Researcher: The target is a YadA-like family protein from Burkholderia ubonensis: MNVAPGMNPTDAVNMSQLSAVQSNMNQVARRAYSGIAGAAALTMIPEVDPGKTLSVGFGTAGYQGYQAVAIGFTARITNNLKIKGGVAINGAGGNTYGAGASYQW

The starting design is an 82-residue minibinder: DNLDISGLSKSEQLMVLRAALRLKELAPEIAESLKEQVAAILEANGDSKKEIEEAVERVEEIVLEPAEDIVEEVVEQLKANN

Predicted starting complex, target first:
């Protein structure tokens, strides 16, 4: 009994392998886009104002239909030195975090 | 401090809470990264070893100390807004 004309067992196996690769690629893309949204959300946290020592805030961002929310801090360590750090949560279940420092003279 | 999350949807407010909890969890890793960056910057600037150690201690204090307070503030706003 022939259900599909022209298909060999090897053809069905190769098509299954191709489908699995495409599914994996789609998952990688979803994680990458969610990470981009997370990184963008981190950039939206406001900086500490002049004359202040510590600021805590949050940001939101989206990328290609993926959304992220971030929370973080910016702090003045010395008159010339600031730091910042934060964490973003995205819809793909991962997290993005970062930390940075700057010196001005 | 006075975070104000009332302008966000309930879904977004819950994501802020999850982010705050993750920040508390990751605070030691963030502190270590910042201490390394601050030490490298001040060494390049020529600061004394004592000044560098003081700045590094301040970084750790500022990163680790408020993490619990941030989570508590977000929880309180979630209750007030919902």
């Amino acid at each position: 009994m022939n259900v599909a004309p022209g298909m060999n067992p090897t053809d069905a196996v190769n098509m299954s392998q191709l489908s699995a690769v495409q599914s994996n690629m789609n998952q990688v893309a979803r994680r990458a886009y969610s990470g981009i949204a997370g990184a963008a959300a981190l950039t939206m946290i406001p900086e500490v104002d002049p004359g202040k020592t510590l600021s805590v805030g949050f940001g939101t961002a989206g990328y290609q239909g993926y959304q992220a929310v971030a929370i973080g801090f910016t702090a003045r360590i010395t008159n010339n030195l600031k730091i910042k750090g934060g964490v973003a949560i995205n819809g793909a279940g991962g997290n993005t975090y970062g930390a940075g420092a700057s010196y001005q003279w | 401090d006075n975070l104000d999350i009332s302008g966000l949807s309930k879904s977004e407010q819950l994501m802020v809470l999850r982010a705050a909890l993750r920040l508390k969890e990751l605070a030691p890793e963030i502190a270590e990264s910042l201490k390394e960056q601050v030490a490298a910057i001040l060494e390049a600037n020529g600061d004394s070893k004592k000044e560098i150690e003081e700045a590094v201690e301040r970084v750790e204090e500022i990163v680790l100390e408020p993490a619990e307070d941030i989570v508590e503030e977000v929880v309180e706003q979630l209750k007030a807004n919902n």

Where does it sit?

Modeller: Every structure and binding effect here is a computational prediction, not a measurement. The site is a largely hydrophobic face of the target's strands, including F58, V69, I71, F73, V87, I89, Y97 and Y103. The binder covers it with an N-terminal loop and two helices. Each variant is compared with the baseline, the best design so far.

Researcher: Take D4->V + R58->V. Binder D4, in the loop, grazes target F58, while R58, in helix 2, rests against target I77 and hydrogen-bonds to its backbone. Would you keep this variant or drop it?

Modeller: Drop it; predicted binding suffers. V58 still meets target I77 but cannot make the hydrogen bond, and V4 remains peripheral. The lost bond is a plausible cause, though the edits aren't separated.

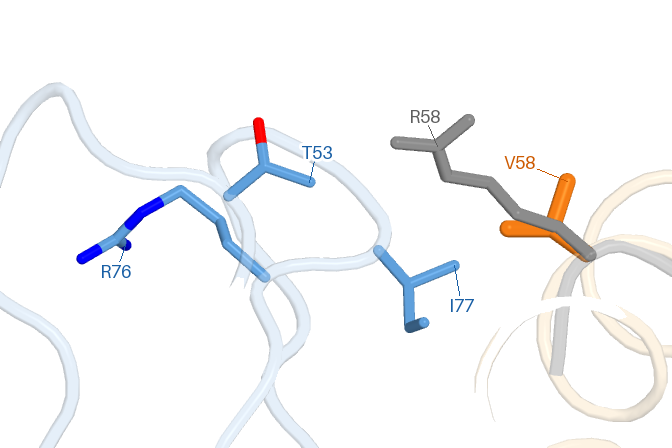
R58->V beside target T53, R76 and I77, with the old side chain gray, the new one orange and target residues blue. In every panel, a dashed line is a polar contact in that particular model; the description keeps to bonds found in a majority of the models.

Researcher: Binder V16, in helix 1, touches target V69. Does binding get worse or better with V16->A?

Modeller: Better, the prediction says. A16 meets target I71 instead, while binder E12 gains target V69 and M15 gains target I89, although binder A20 and R22 lose contacts. The smaller side chain probably lets the helix settle more comfortably against the strands. This becomes the baseline.

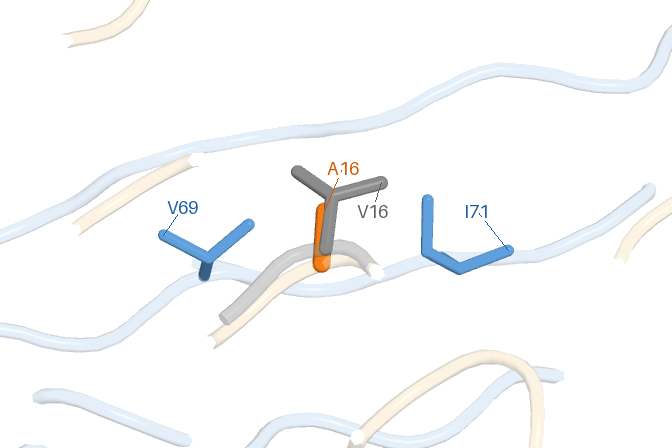
V16->A with target V69 and I71.

Researcher: Binder I41, in helix 1, contacts target L81, A101 and Y103; V59, in helix 2, contacts target I77 and I83. Categorise I41->L + V59->A: affinity-enhancing, affinity-reducing or affinity-neutral.

Modeller: Affinity-neutral, as modelled. L41 trades target L81 for S102, and A59 hardly reaches its old partners. Binder Q37 and I62 pick up target G100 and F73 respectively, perhaps compensating. The baseline stays.

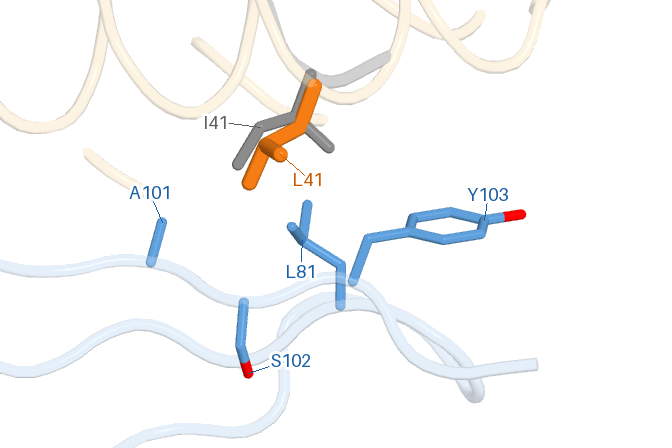
I41->L with target L81, A101, S102 and Y103.

Researcher: Binder E12, early in helix 1, now lies against target V69. If we introduced E12->Q, should we expect improvement?

Modeller: No, expect no meaningful change. Glutamine has a similar shape and keeps that contact, so the charge seems unimportant.

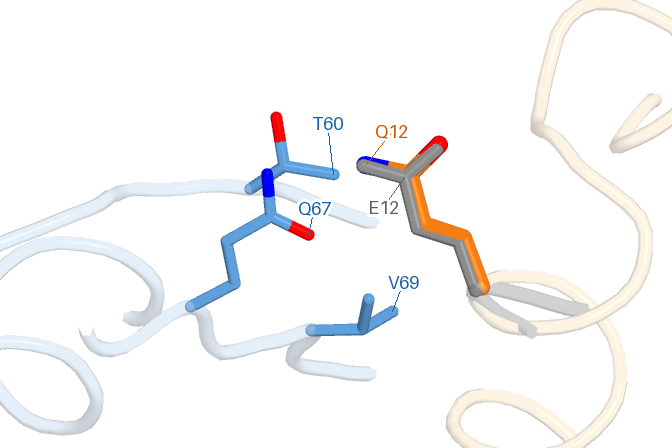
E12->Q with target T60, Q67 and V69.

Researcher: Binder L26, midway along helix 1, leans on target Y97. Keep or drop L26->V?

Modeller: Either way; predicted binding doesn't shift. Valine still reaches target Y97, as binder I30 now does, and binder R22 gains a hydrogen bond to target N95. These additions bring no net benefit, so L26 stays.

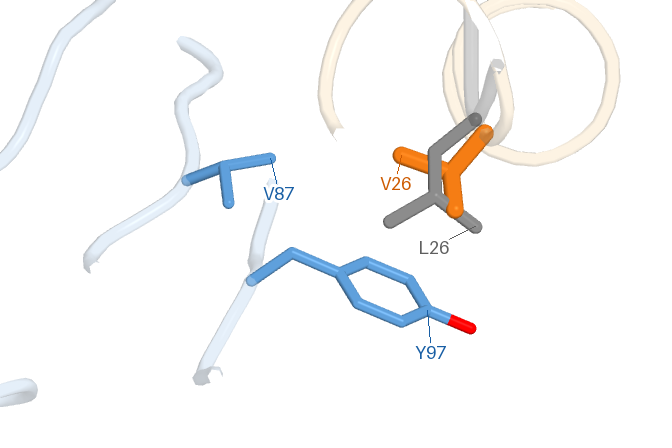
L26->V with target V87 and Y97.

Researcher: Binder L78, late in helix 2, has no lasting contact with the target. Is L78->V worse or better?

Modeller: Most likely neither. Valine is also away from the interface. Binder M15 gains target Q67, without a predicted advantage.

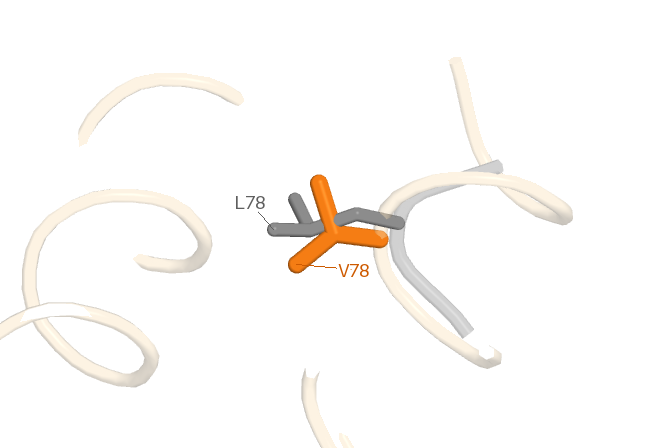
L78->V, with no target residue close enough to draw.

Researcher: Binder I30, in helix 1, only brushes target F73, Y97 and A99, while V59 sits against target I77 and I83. How would you categorise I30->F + V59->T?

Modeller: Affinity-enhancing, by prediction. F30 spreads across target F73, G86, V87, Y97, G98 and A99, while T59 only skims its old partners. Binder L23 gains target F73, and A19 loses target I89. Glycines and alanine leave a hollow on a strand surface, which a longer hydrophobic side chain could fill. That is the likelier explanation, but neither edit is tested alone. Both enter the baseline.

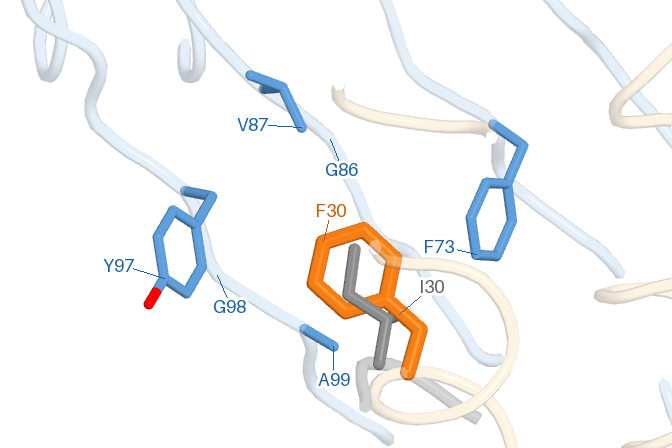
I30->F with target F73, G86, V87, Y97, G98 and A99.

Researcher: Binder L3, in the loop, covers target V56, G57 and F58. Should we expect L3->F to improve things?

Modeller: No, the predicted binding is about the same. Phenylalanine covers the same patch, which apparently accepts either nonpolar shape. Binder R58 adds a hydrogen bond to the backbone of target R76, but the baseline is unchanged.

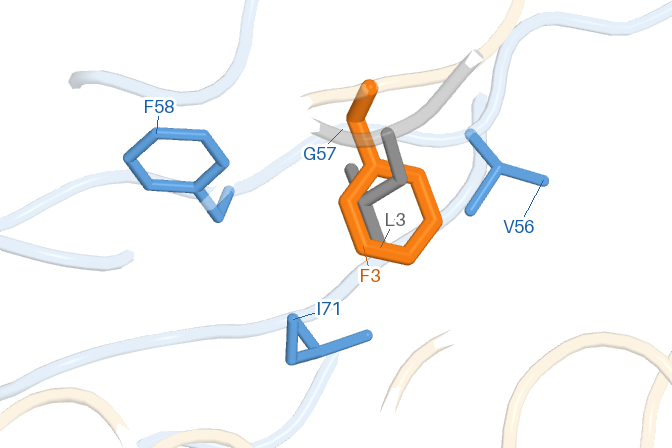
L3->F with target V56, G57, F58 and I71.

Researcher: Binder A19, in helix 1, faces target I71. Would you keep A19->K?

Modeller: Drop it; predicted binding suffers badly. No reliable bound arrangement emerges, so there are no new contacts to describe. A long, charged side chain probably cannot fit where alanine sits close against a hydrophobic surface.

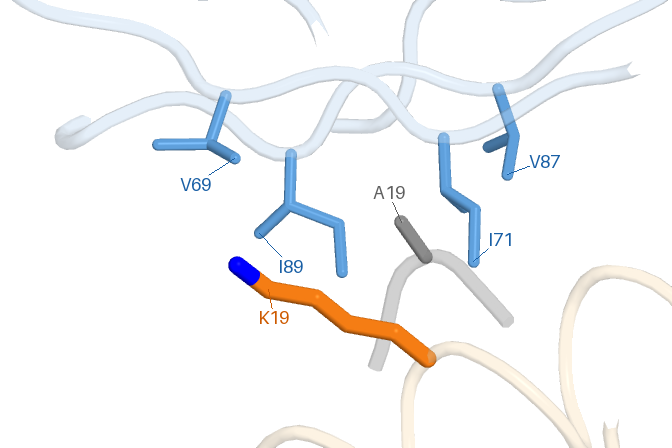
A19->K with target V69, I71, V87 and I89.

Researcher: Binder D4 is at the fringe of target F58, and R22, in helix 1, touches target V87. Worse or better with D4->Y + R22->Y?

Modeller: Much worse, most likely. Yet Y4 still just grazes target F58, and Y22 still touches target V87. The contacts don't explain the decline, and neither edit can be singled out. We drop both.

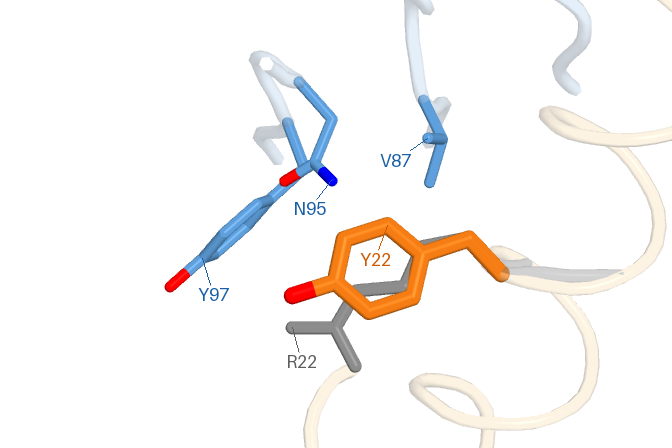
R22->Y with target V87, N95 and Y97.

Researcher: Binder V75, in helix 2, makes no steady contact with the target. Which category is V75->E?

Modeller: Affinity-neutral in the prediction. Glutamate also stays clear of the target, which is presumably why its charge is tolerated. Binder F30 loses target A99 at no evident cost. V75 stays.

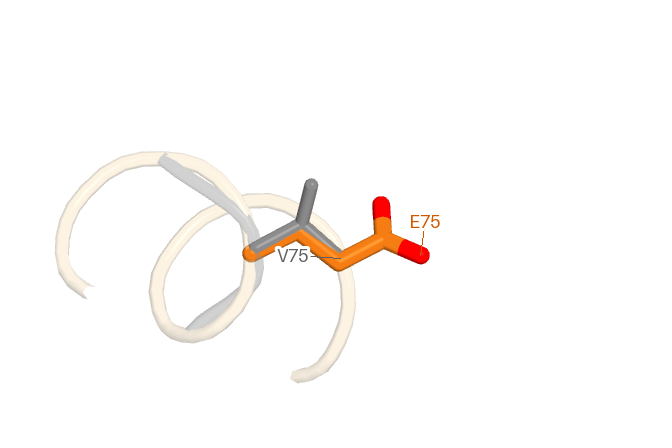
V75->E, with no target residue near enough to show.

Researcher: Back to binder L3, over target V56, G57 and F58. If we introduced L3->Y, would the binder improve?

Modeller: No, expect a decline. Tyrosine keeps target V56 but loses G57 and F58. Since phenylalanine is tolerated, the likely trouble is the added hydroxyl, whose polarity or extra length may displace the ring from this nonpolar patch. We retain leucine.

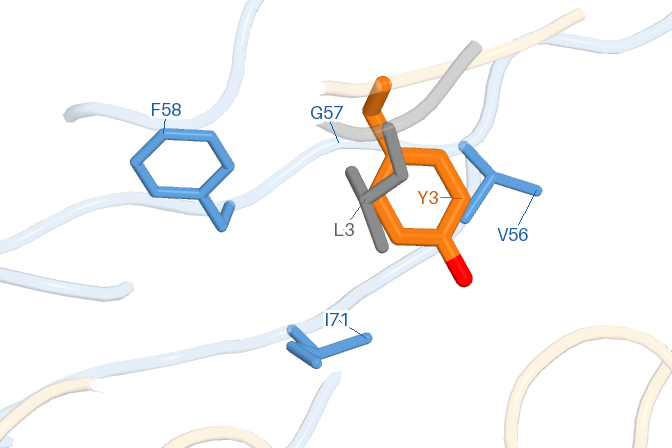
L3->Y with target V56, G57, F58 and I71.

Researcher: Binder R22 rests on target V87. Keep or drop R22->Q on its own?

Modeller: Either way; computed binding holds steady. Glutamine preserves the contact, suggesting that it needs the side chain's carbon stem more than a positive charge. The baseline stands.

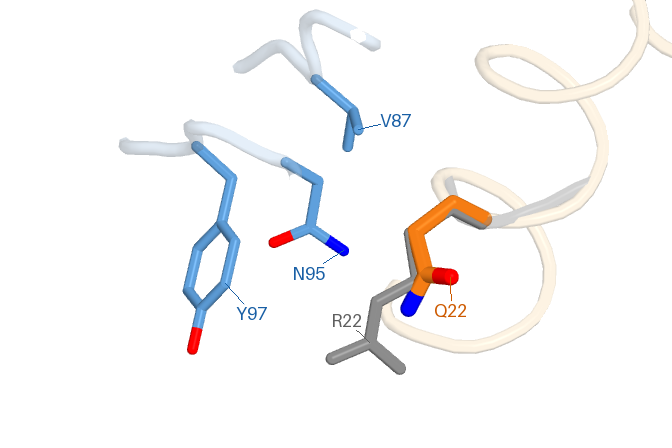
R22->Q with target V87, N95 and Y97.

Researcher: Binder R18, in helix 1, touches target I89. Does R18->A make binding worse or better?

Modeller: Most likely neither. Even alanine reaches target I89, so arginine's long, charged end appears to add little.

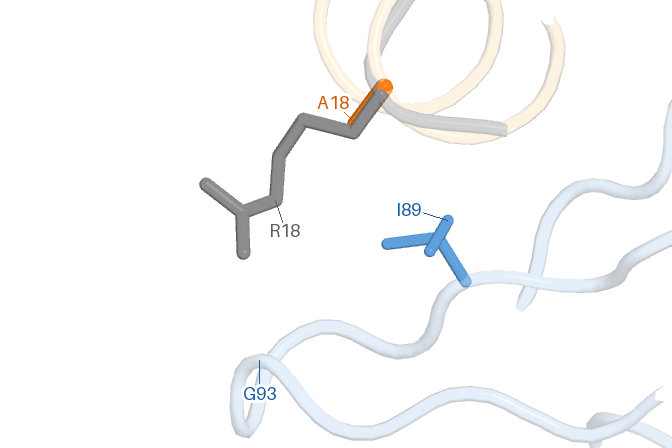
R18->A with target I89 and G93.

Researcher: Categorise R18->E + N45->D. Binder R18 meets target I89, and N45, at the far end of helix 1, both lies against and hydrogen-bonds to target Y103.

Modeller: Predicted affinity-neutral. E18 keeps target I89 despite the charge reversal, and D45 keeps both interactions with target Y103. Aspartate, like asparagine, can accept a hydrogen bond from a tyrosine hydroxyl, which may explain the tolerance. Binder R58 again bonds to the backbone of target R76. Neither edit is carried forward.

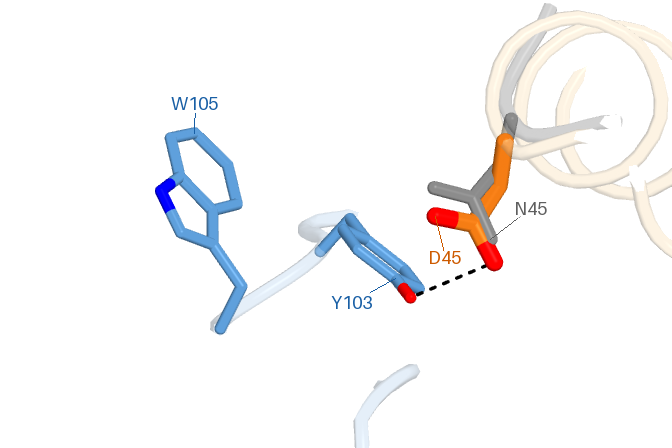
N45->D with target Y103 and W105.

Researcher: Binder A19 sits against target I71, and I41 against target L81, A101 and Y103. Should we expect improvement from A19->L + I41->M?

Modeller: No, expect a steep decline. L19 reaches target F58, V69, A70, I71 and I89, but binder L3, L8 and E12 lose contacts, even as A16, L23 and L26 gain some. M41 loses target L81 and Y103, touching A101 and S102. Together with the lysine result, this suggests that bulk at binder position 19 forces the helix to reseat, though M41 may share the blame. Extra contacts at one residue need not improve the whole interface. The baseline stays.

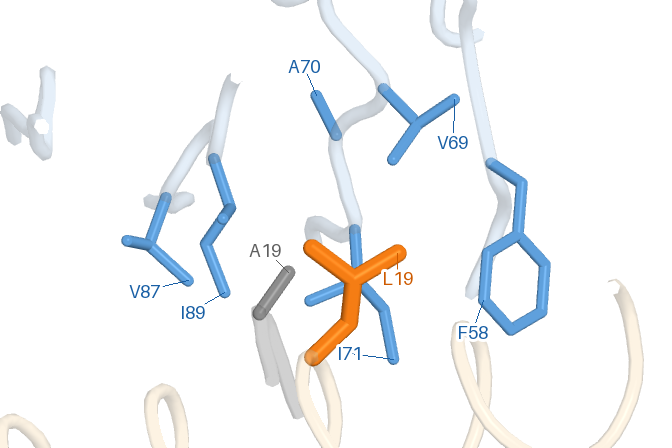
A19->L with target F58, V69, A70, I71, V87 and I89.

Researcher: Would you keep or drop R18->M, where the binder's arginine meets target I89?

Modeller: Either way; modelled binding doesn't move. Methionine makes the same contact, and its nonpolar character earns nothing extra. This looks like a permissive edge position, and R18 remains.

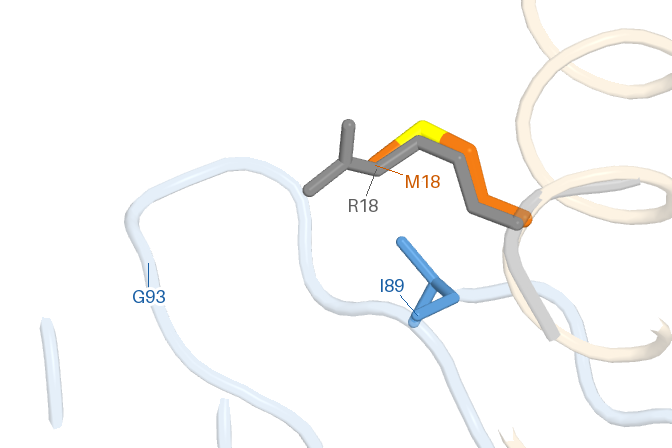
R18->M with target I89 and G93.

Researcher: And R22->E, reversing the binder's charge beside target V87: worse or better?

Modeller: Most likely neither. Glutamate keeps target V87, while binder F30 loses target G98. With arginine, glutamine and glutamate all performing alike, charge probably matters little here. R22 stays.

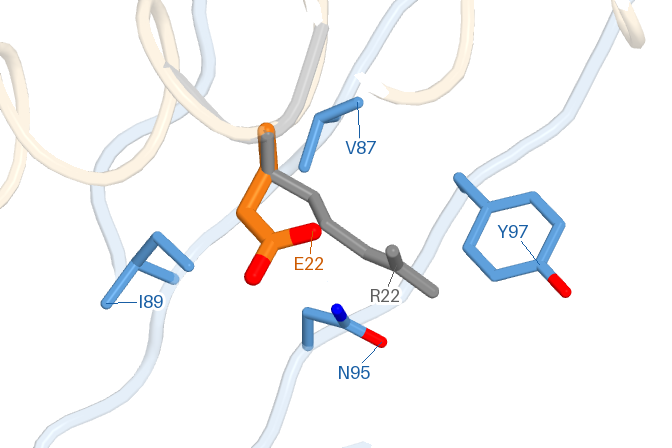
R22->E with target V87, I89, N95 and Y97.

Researcher: Binder L3 covers target V56, G57 and F58, and F30 spans target F73, G86, V87 and Y97 through A99. How do you categorise L3->F + F30->M?

Modeller: Affinity-neutral, as computed. F3 keeps the loop's contacts, and the bond from binder R58 to the backbone of target R76 reappears. M30 touches target F73, G85 and A99, a narrower footprint than phenylalanine's. Because L3->F alone is neutral, binder position 30 seems not to require a ring; a long, flexible hydrophobic side chain may serve too. The baseline is unchanged.

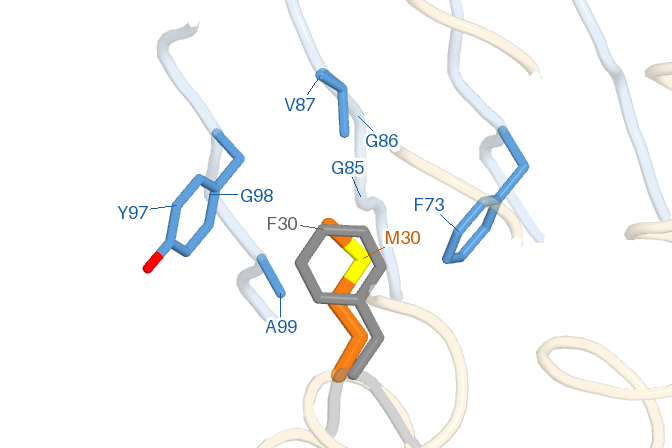
F30->M with target F73, G85, G86, V87, Y97, G98 and A99.

Researcher: Which design is best overall?

Modeller: The one carrying V16->A + I30->F + V59->T. It is predicted to bind far better than the start, with a confidently modelled interface. Its sequence is: DNLDISGLSKSEQLMALRAALRLKELAPEFAESLKEQVAAILEANGDSKKEIEEAVERTEEIVLEPAEDIVEEVVEQLKANN

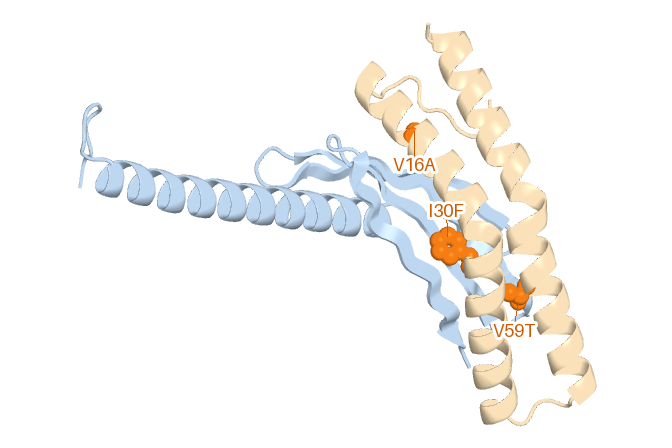
The final complex, with the target pale blue, the binder pale orange and the side chains that differ from the start as orange spheres.

Researcher: What does this target want from a binder?

Modeller: The predictions favor a hydrophobic face with side-chain sizes matched to the strands. In the binder's loop, that means leucine or phenylalanine at 3, joining I5 and L8 around target F58. In helix 1, it means small residues at 16 and 19 against target I71, and probably a long hydrophobic one at 30, by target F73.

Binder L23, L34, V38, I41 and L42 extend that face, and I62, V63, P66 and I70 contribute from helix 2, though most of these go untested. The modelled hydrogen bonds worth preserving join binder Q37 to the backbone of target A101, N45 to target Y103, and R58 to the backbone of target I77.

Binder positions 12, 18 and 22 tolerate changes of charge, and the edits at 75 and 78, off the interface, make little difference. The predictions argue against tyrosine at 3 and lysine, or probably any bulky residue, at 19. They also disfavor D4->V + R58->V and D4->Y + R22->Y, without showing which edit in each pair is responsible.